Side-chain changes in an antibody Fv designed against NlpD

The binder covered a surface of strands and adjoining loops on the murein hydrolase activator NlpD from Mycobacteroides franklinii. All structures and binding effects described here were computed, not measured.

Target sequence: MGVRIENAVGTPVLAAADGLITRAGTLASNDTVVAIQHPDGVVTQYWHVDTWVVSPSQPVKAGEQIATFGENRHADGLYFQVSRDGKPTDARAWLASHGAQLGLLEF

Starting design: VH: QVQLVESGAEVKKPGSSVKVSCKASGGTFTYAYFSWVRQAPGRGLEWMGRFDFYFGTANYAQNFPGRVTITADKSTSTVYMELRSLTSDDTAVYYCARGSPINPELVWGQGTMVTVSS VL: AIRMTQSPSTLSASVGDRVTITCRASQTVYDYLAWYQQKPGKAPKLLIYDASNLHSGVPSRFSGSGSGTEFTLTISSLQPDDFATYYCQQNGYSPVLTFGQGTRLEIK

In silico complex, binder last:
Amino acid sequence: MGVRIENAVGTPVLAAADGLITRAGTLASNDTVVAIQHPDGVVTQYWHVDTWVVSPSQPVKAGEQIATFGENRHADGLYFQVSRDGKPTDARAWLASHGAQLGLLEF
Amino acid sequence: QVQLVESGAEVKKPGSSVKVSCKASGGTFTYAYFSWVRQAPGRGLEWMGRFDFYFGTANYAQNFPGRVTITADKSTSTVYMELRSLTSDDTAVYYCARGSPINPELVWGQGTMVTVSS
Amino acid sequence: AIRMTQSPSTLSASVGDRVTITCRASQTVYDYLAWYQQKPGKAPKLLIYDASNLHSGVPSRFSGSGSGTEFTLTISSLQPDDFATYYCQQNGYSPVLTFGQGTRLEIK
Repeated sequence: MGVRIENAVGTPVLAAADGLITRAGTLASNDTVVAIQHPDGVVTQYWHVDTWVVSPSQPVKAGEQIATFGENRHADGLYFQVSRDGKPTDARAWLASHGAQLGLLEF
Repeated sequence: QVQLVESGAEVKKPGSSVKVSCKASGGTFTYAYFSWVRQAPGRGLEWMGRFDFYFGTANYAQNFPGRVTITADKSTSTVYMELRSLTSDDTAVYYCARGSPINPELVWGQGTMVTVSS
Repeated sequence: AIRMTQSPSTLSASVGDRVTITCRASQTVYDYLAWYQQKPGKAPKLLIYDASNLHSGVPSRFSGSGSGTEFTLTISSLQPDDFATYYCQQNGYSPVLTFGQGTRLEIK
């Protein structure tokens, strides 16, 4: 469903596609997230980021920095998820169909 | 402050269509989402779909396949929901509700009663 | 699709009681859970957003807690104005919103 992506601390996390920021911050659980709404009911979520540089209602373009990779807070770096029309989808397949985006590394 | 005013009550025959309007005033529309939510008498709330002003497109609940169209007219700040092939099961109050990424909590219209009877 | 299940479906209580309503999601909705109050003939009114944040103007006797799949709405000392139907609502999977089936809070 989602994929774990590791990179050096401080490495930029880049938006996977054009969209609109809908969430950027820390939940009560201390989990951090940036979420991007895309066309056609698609949402990408970037969990466990260290620092985010975007705010809700901010437009972003593919490849634009949205956050940084941080230390492993939940065992394993950045956790990337994709949903379409509220249904979780295969994040690895989604990334492949959108090309390898700069700043996100596969395992 | 955002306010939403919906069109008046409708009485429809089975097989026909209804189009409900939701006029918004106050606030900005650039990033707004407008959902349509219905409530049959004595029943719970059911999300039907939403229009996203930023993308200019709509997304729909799966349980209304091909029956719902949600559109907007930016020049009049009005969002529309059309429901086709009506049956008595579609008798409900139809609400429009606005949110945005900054304010995801919903601001609701007053509701539009649609009655489907022969 | 995500299902939201509230319990109990109906709750009878007296003024001054502490009441708790629960909402269970069929999969994690993280903290993205709101609570709404609805009185007959009226649109729903927001009480709690993001699981635990009290909306402006809502009395402090209302509180929310939980994350993931389990959430609670608590009224610490029930008042006459609180007899209504309560709905949880998730928005963790935009653009879809999902409401619980509702909990009717009635006077004992």

Heavy- and light-chain residues carry the prefixes H: and L:, and unprefixed residues belong to the target. Numbering is sequential along each chain rather than by an antibody convention. Initially, the heavy chain covered Leu20, Thr22, Gln37 to Pro39, Pro56, Ser57 and Pro59. The light chain reached Arg23, Leu27, Trp47 and the loop from Asp85 to Pro88. The starting design served as the first running best.

With H:P101T, L:D31R, L:G92T and L:V96G, the binder was expected to bind far less tightly. H:Pro101 had rested on Thr22, Pro56 and Ser57, L:Asp31 had hydrogen-bonded to the Ala28 backbone, and L:Val96 had covered Asp85 and Gly86. No reliable pose emerged, so the loss could not be traced to one change.

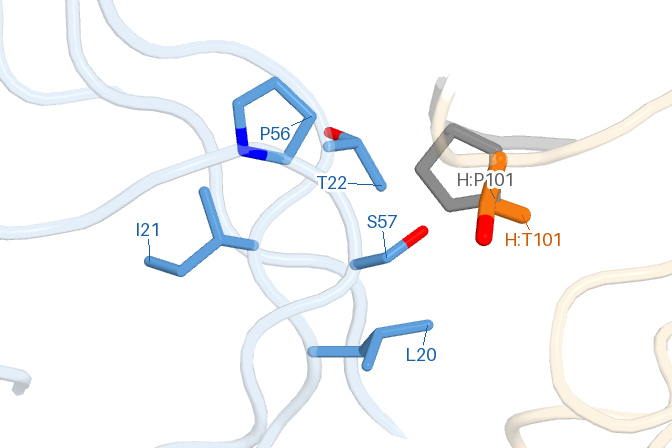
H:P101T laid onto the earlier pose near Thr22, Pro56 and Ser57, with the old side chain gray, the new one orange and target residues blue. These views use one predicted model apiece and draw its polar contacts as dashes; the text goes by what most predictions agree on, which may be fewer bonds.

For H:F55I with H:N59S, predicted affinity worsened sharply. H:Phe55 had lain against Gln37, His38 and Pro39, whereas H:Asn59 only grazed the target. The mutant could not be placed confidently, but losing the broad aromatic face seemed the likelier cause.

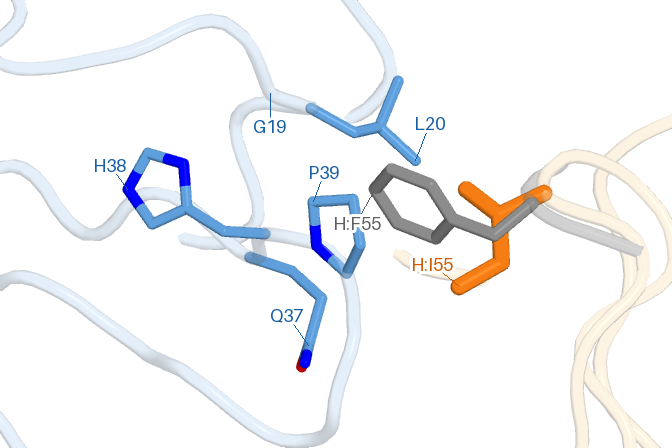
H:F55I laid onto the earlier pose beside Gln37, His38 and Pro39.

The L:Y32R, L:P95S mutant was predicted to bind less avidly than the running best. L:Tyr32 had packed against Arg23 and Leu27. Its replacement hydrogen-bonded to the Thr22 backbone but brought positive charge close to Arg23, while L:Ser95 bonded to the Gly41 backbone. Repulsion, along with H:Pro101 leaving Pro56 and Ser57, probably outweighed these gains.

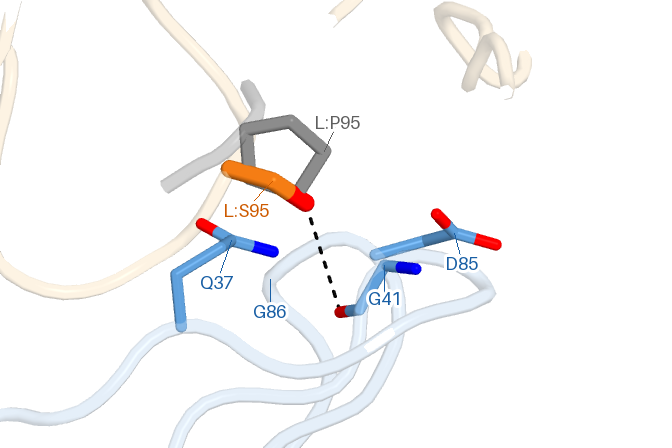
L:P95S with Gln37, Gly41, Asp85 and Gly86.

With H:Y54R, H:F55Y, L:Y30W and L:Y32S in place, the modelled binder fell far short of the running best. Four aromatic contact residues changed at once, including H:Tyr54 on Leu20 and Pro59, and L:Tyr30, which had touched Trp47 and hydrogen-bonded to Gln81. Their separate effects were unresolved, and the pose was uncertain.

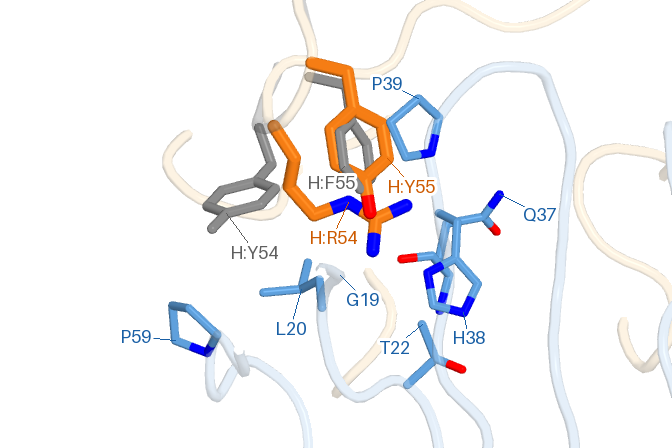
H:F55Y and H:Y54R laid onto the earlier pose near Leu20, Gln37, Pro39 and Pro59.

Our calculations indicated that H:Y33L with H:Y54W strongly disfavored complex formation. H:Tyr33 had only brushed Thr22. Tryptophan may have been too bulky for the place H:Tyr54 occupied on Leu20 and Pro59, although there was no dependable pose to confirm this.

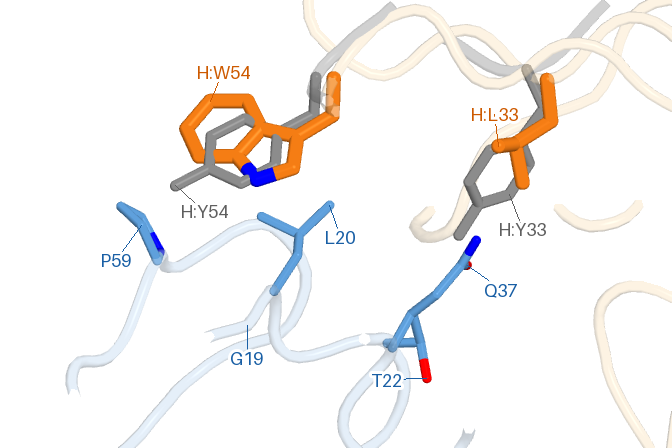
H:Y54W and H:Y33L with Leu20, Thr22 and Pro59.

The mutant combining H:F55N, H:N59S, H:I102N and L:V96I was computed to be highly detrimental to binding. Asparagine replaced both the ring on Gln37 to Pro39 and the isoleucine on Pro56 and Ser57. Lost nonpolar packing was a plausible explanation, but the complex could not be modelled with confidence.

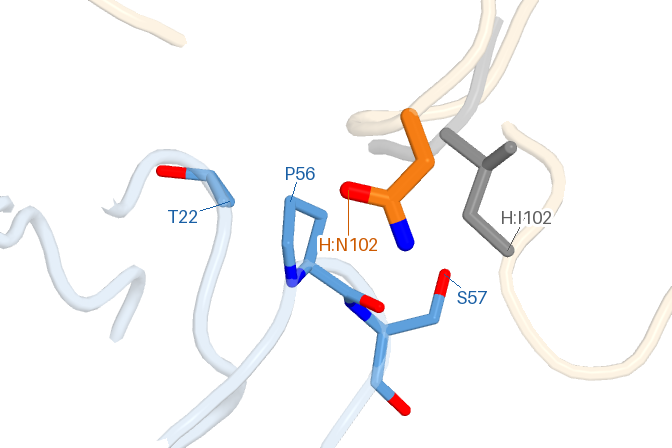
H:I102N laid onto the earlier pose beside Thr22, Pro56 and Ser57.

With H:P101Y and L:V96S, the binder was expected to bind less tightly. H:Tyr101 kept contact with Thr22 but reached Leu20 and Gln37 instead of Pro56 and Ser57. L:Ser96 bonded to the Asp85 backbone and no longer covered Gly86. H:Arg50 traded its Gln37 hydrogen bond for a salt bridge with Asp85, and packing on Pro59 and Leu27 diminished, suggesting a shift to a poorer fit.

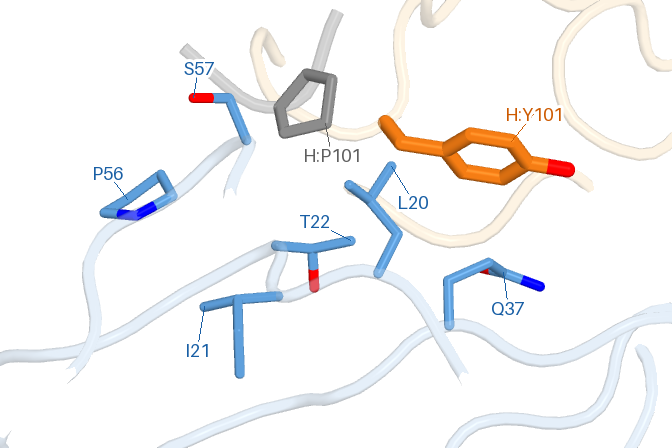
H:P101Y with Leu20, Thr22, Gln37, Pro56 and Ser57.

For L:Y32V with L:P95Q, predicted affinity worsened. Valine, presumably too short to replace the ring, scarcely reached Arg23 and Leu27, and L:Gln95 gave up Gly41 for glancing contacts. L:Asp31 gained a hydrogen bond to the Ser29 backbone, but H:Arg50 lost its bond to Gln37, and H:Pro101 again left Pro56 and Ser57.

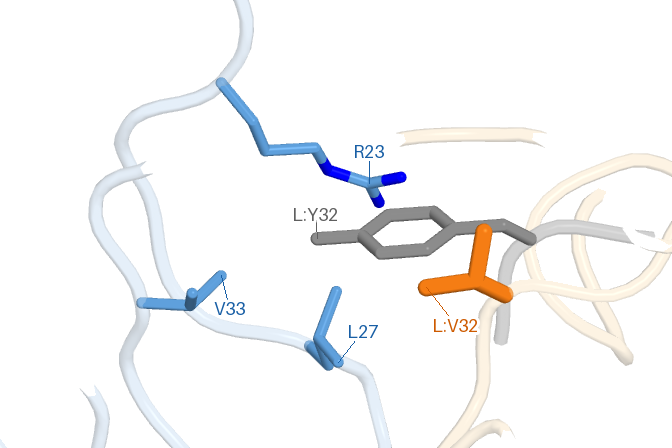
L:Y32V with Arg23, Leu27 and Val33.

The H:Y54F, H:F55Y mutant was predicted to bind far less avidly than the running best. The pair merely moved a hydroxyl from the ring on Leu20 and Pro59 to the ring on Gln37 to Pro39. Even so, no credible pose was found, which suggested that at least one site was very selective.

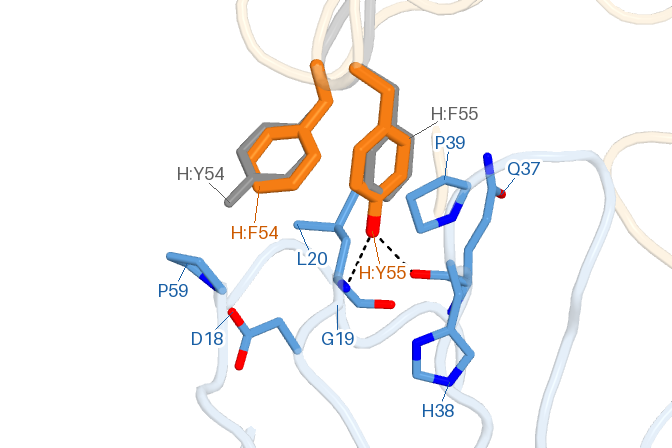
H:F55Y and H:Y54F with Leu20, Gln37, His38, Pro39 and Pro59.

With H:D52S, H:P101T, L:Y32K and L:S94E in place, the modelled binder greatly underperformed the running best. The changes removed the proline on Pro56 and Ser57, the ring beside Arg23 and a serine that had hydrogen-bonded to Gln37. Lysine might have repelled Arg23, but the mutant's position was too uncertain to tell.

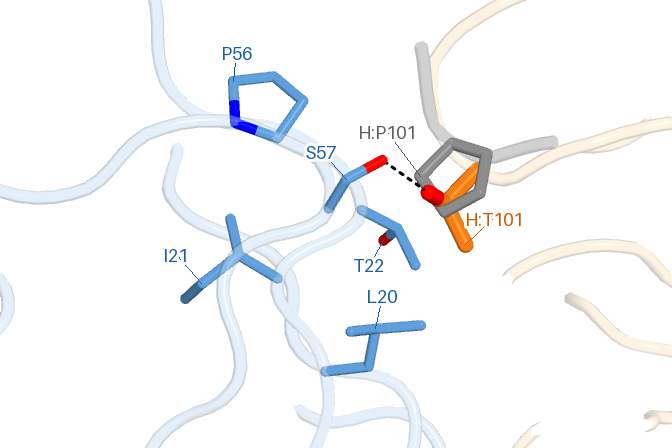
H:P101T with Thr22, Pro56 and Ser57.

Our calculations indicated that H:Y31E, H:R50T, H:N59Y and H:I102S together strongly disfavored association. H:Tyr31 had packed on Leu20 and Ser57, H:Arg50 had bonded to Gln37, and H:Ile102 had covered Pro56 and Ser57. Smaller polar replacements may have preserved little of this, though no trustworthy pose was obtained.

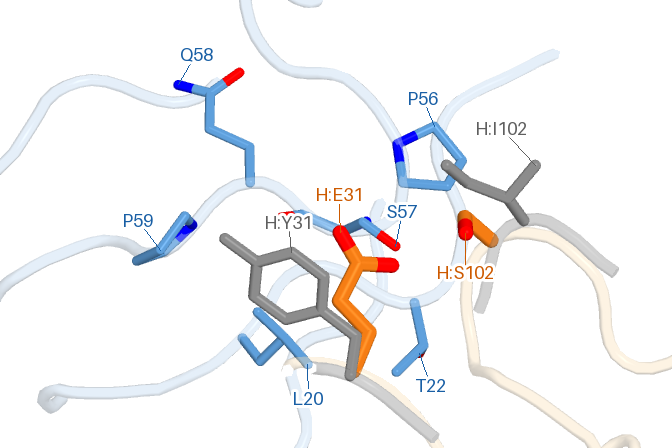
H:Y31E and H:I102S laid onto the earlier pose near Leu20, Pro56 and Ser57.

The H:Y54F, L:Y32F mutant was computed to be beneficial for binding and became the running best. H:Phe54 stayed on Leu20 and Pro59, while L:Phe32 kept Arg23 and Leu27 and also reached Trp47. Rings without hydroxyls may have suited these largely nonpolar contacts, since burying an unpaired polar group is costly. Because H:Y54F was tolerated here, H:F55Y became the likelier cause of the earlier loss when the two were paired.

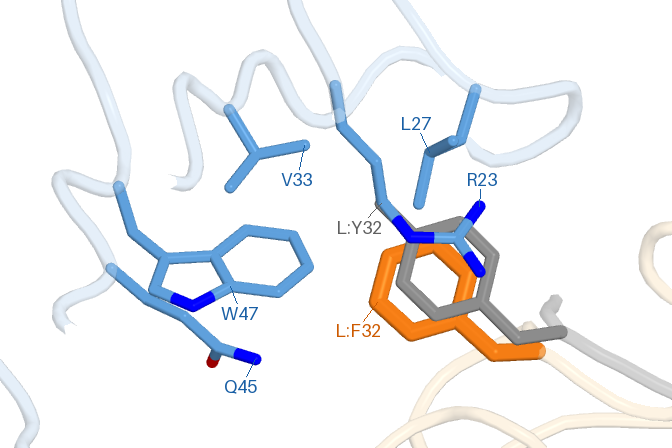
L:Y32F with Arg23, Leu27 and Trp47.

With H:Y31H and L:D31E added, the binder was expected to bind more tightly, and both changes were carried forward. Like the tyrosine before it, H:His31 packed on Leu20 and Pro59, but it also hydrogen-bonded to the side chain and backbone of Ser57. The longer L:Glu31 retained contact with Leu27 and a bond to Ser29, and added bonds to the Ala28 and Ser29 backbone. Adding polar contacts while keeping these residues packed probably helped, although L:Tyr93 left Pro88.

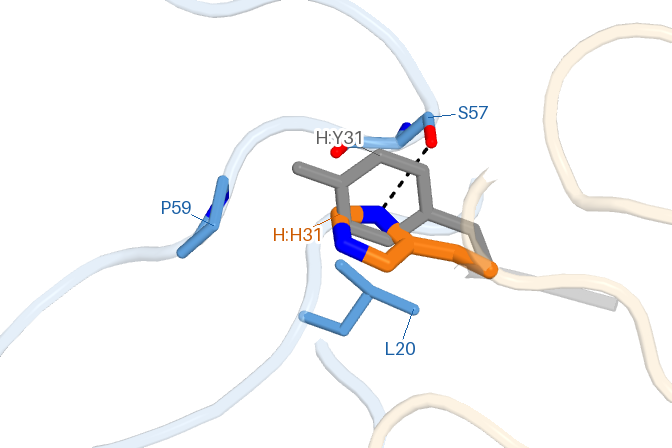
H:Y31H with Leu20, Ser57 and Pro59.

For H:F54Y with L:D50E, predicted affinity worsened, and neither change was kept. H:Tyr54 still lay on Leu20 and Pro59, L:Glu50 preserved the salt bridge to Arg23, and L:Tyr93 regained Pro88. The contacts did not explain the decline.

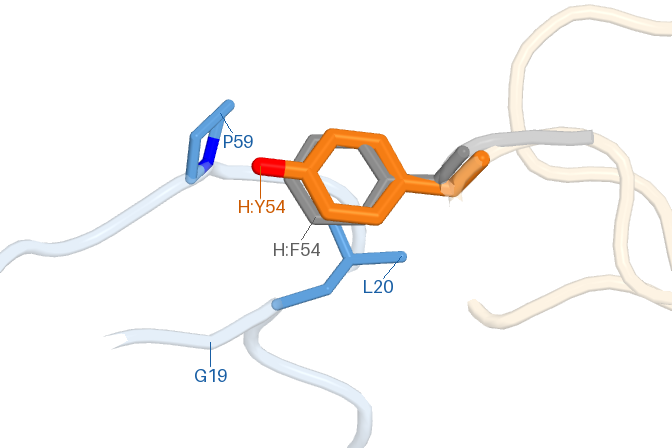
H:F54Y with Gly19, Leu20 and Pro59.

The H:Y33F, L:Q27L, L:N91E, L:P95V mutant was predicted to bind more avidly than the running best, and replaced it. At L:91, hydrogen bonds to Arg23 gave way to a salt bridge, adding a second acidic partner alongside L:Asp50. L:Val95 packed on Gln37 and Asp85 instead of Gly41, and L:Leu27 exchanged a bond to the Gly86 backbone for packing on Pro88. Position H:33 made no lasting contact before or after. L:Tyr93 gained packing on Gln81 and Pro88, while L:Tyr30 lost its Gln81 bond. Charge pairing and added nonpolar contact may both have contributed.

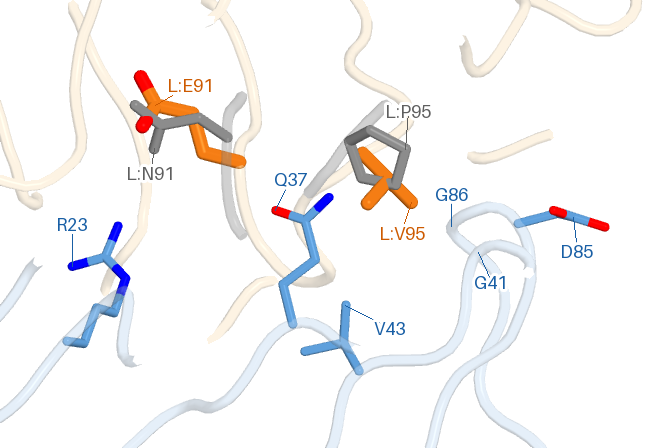
L:P95V and L:N91E with Arg23, Gln37, Gly41 and Asp85.

With H:F54I and H:F55D in place, the modelled binder fell far below the running best. Both rings over Leu20, Gln37 to Pro39 and Pro59 were removed, and a charge was introduced where a nonpolar face had been. This probably undid the packing, although no pose could be assigned reliably.

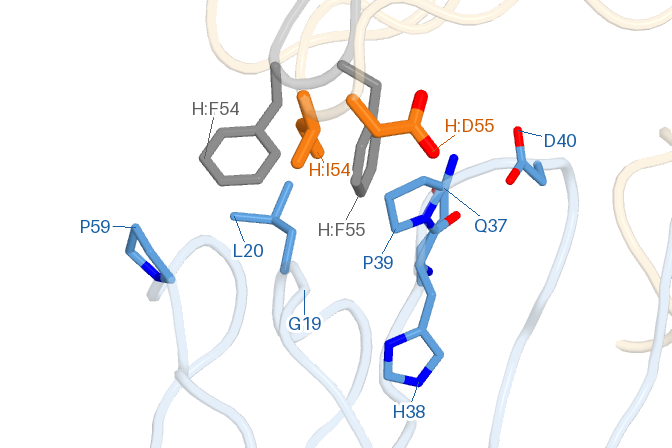
H:F55D and H:F54I laid onto the earlier pose near Leu20, Pro39 and Pro59.

The best design overall carried H:Y31H, H:Y33F, H:Y54F, L:Q27L, L:D31E, L:Y32F, L:N91E and L:P95V. Its interface was modelled with confidence, and it was predicted to bind far better than the starting design.

Final design: VH: QVQLVESGAEVKKPGSSVKVSCKASGGTFTHAFFSWVRQAPGRGLEWMGRFDFFFGTANYAQNFPGRVTITADKSTSTVYMELRSLTSDDTAVYYCARGSPINPELVWGQGTMVTVSS VL: AIRMTQSPSTLSASVGDRVTITCRASLTVYEFLAWYQQKPGKAPKLLIYDASNLHSGVPSRFSGSGSGTEFTLTISSLQPDDFATYYCQQEGYSVVLTFGQGTRLEIK

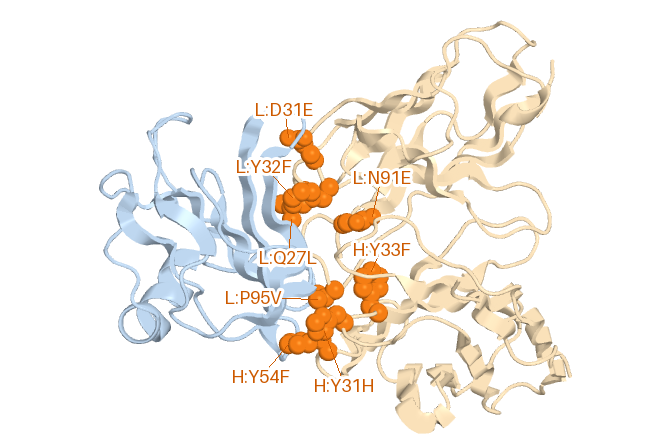
The final complex, with the target pale blue, the binder pale orange and side chains that differ from the start as orange spheres.

Although no change was tested alone, the predictions favored phenylalanines at H:54 and H:55 over Leu20, Pro59 and Gln37 to Pro39, with histidine at H:31 bonding to Ser57. They favored keeping H:Pro101 and H:Ile102 against Pro56, and H:Arg50 bonded to Gln37. Around Arg23, the preferred arrangement was the acidic pair L:Asp50 and L:Glu91, with L:Phe32 extending to Leu27 and Trp47. L:Glu31 supplied a hydrogen bond to Ser29, despite lying near the target's like-charged Asp31. Nonpolar or aromatic side chains at L:27, L:93, L:95 and L:96 covered the Asp85 to Pro88 loop. The predictions argued against basic or small residues at L:32, polar replacements at L:95, and replacing H:Pro101 or H:Ile102. Every mutant that altered H:Phe55, even to tyrosine, was predicted to bind far worse.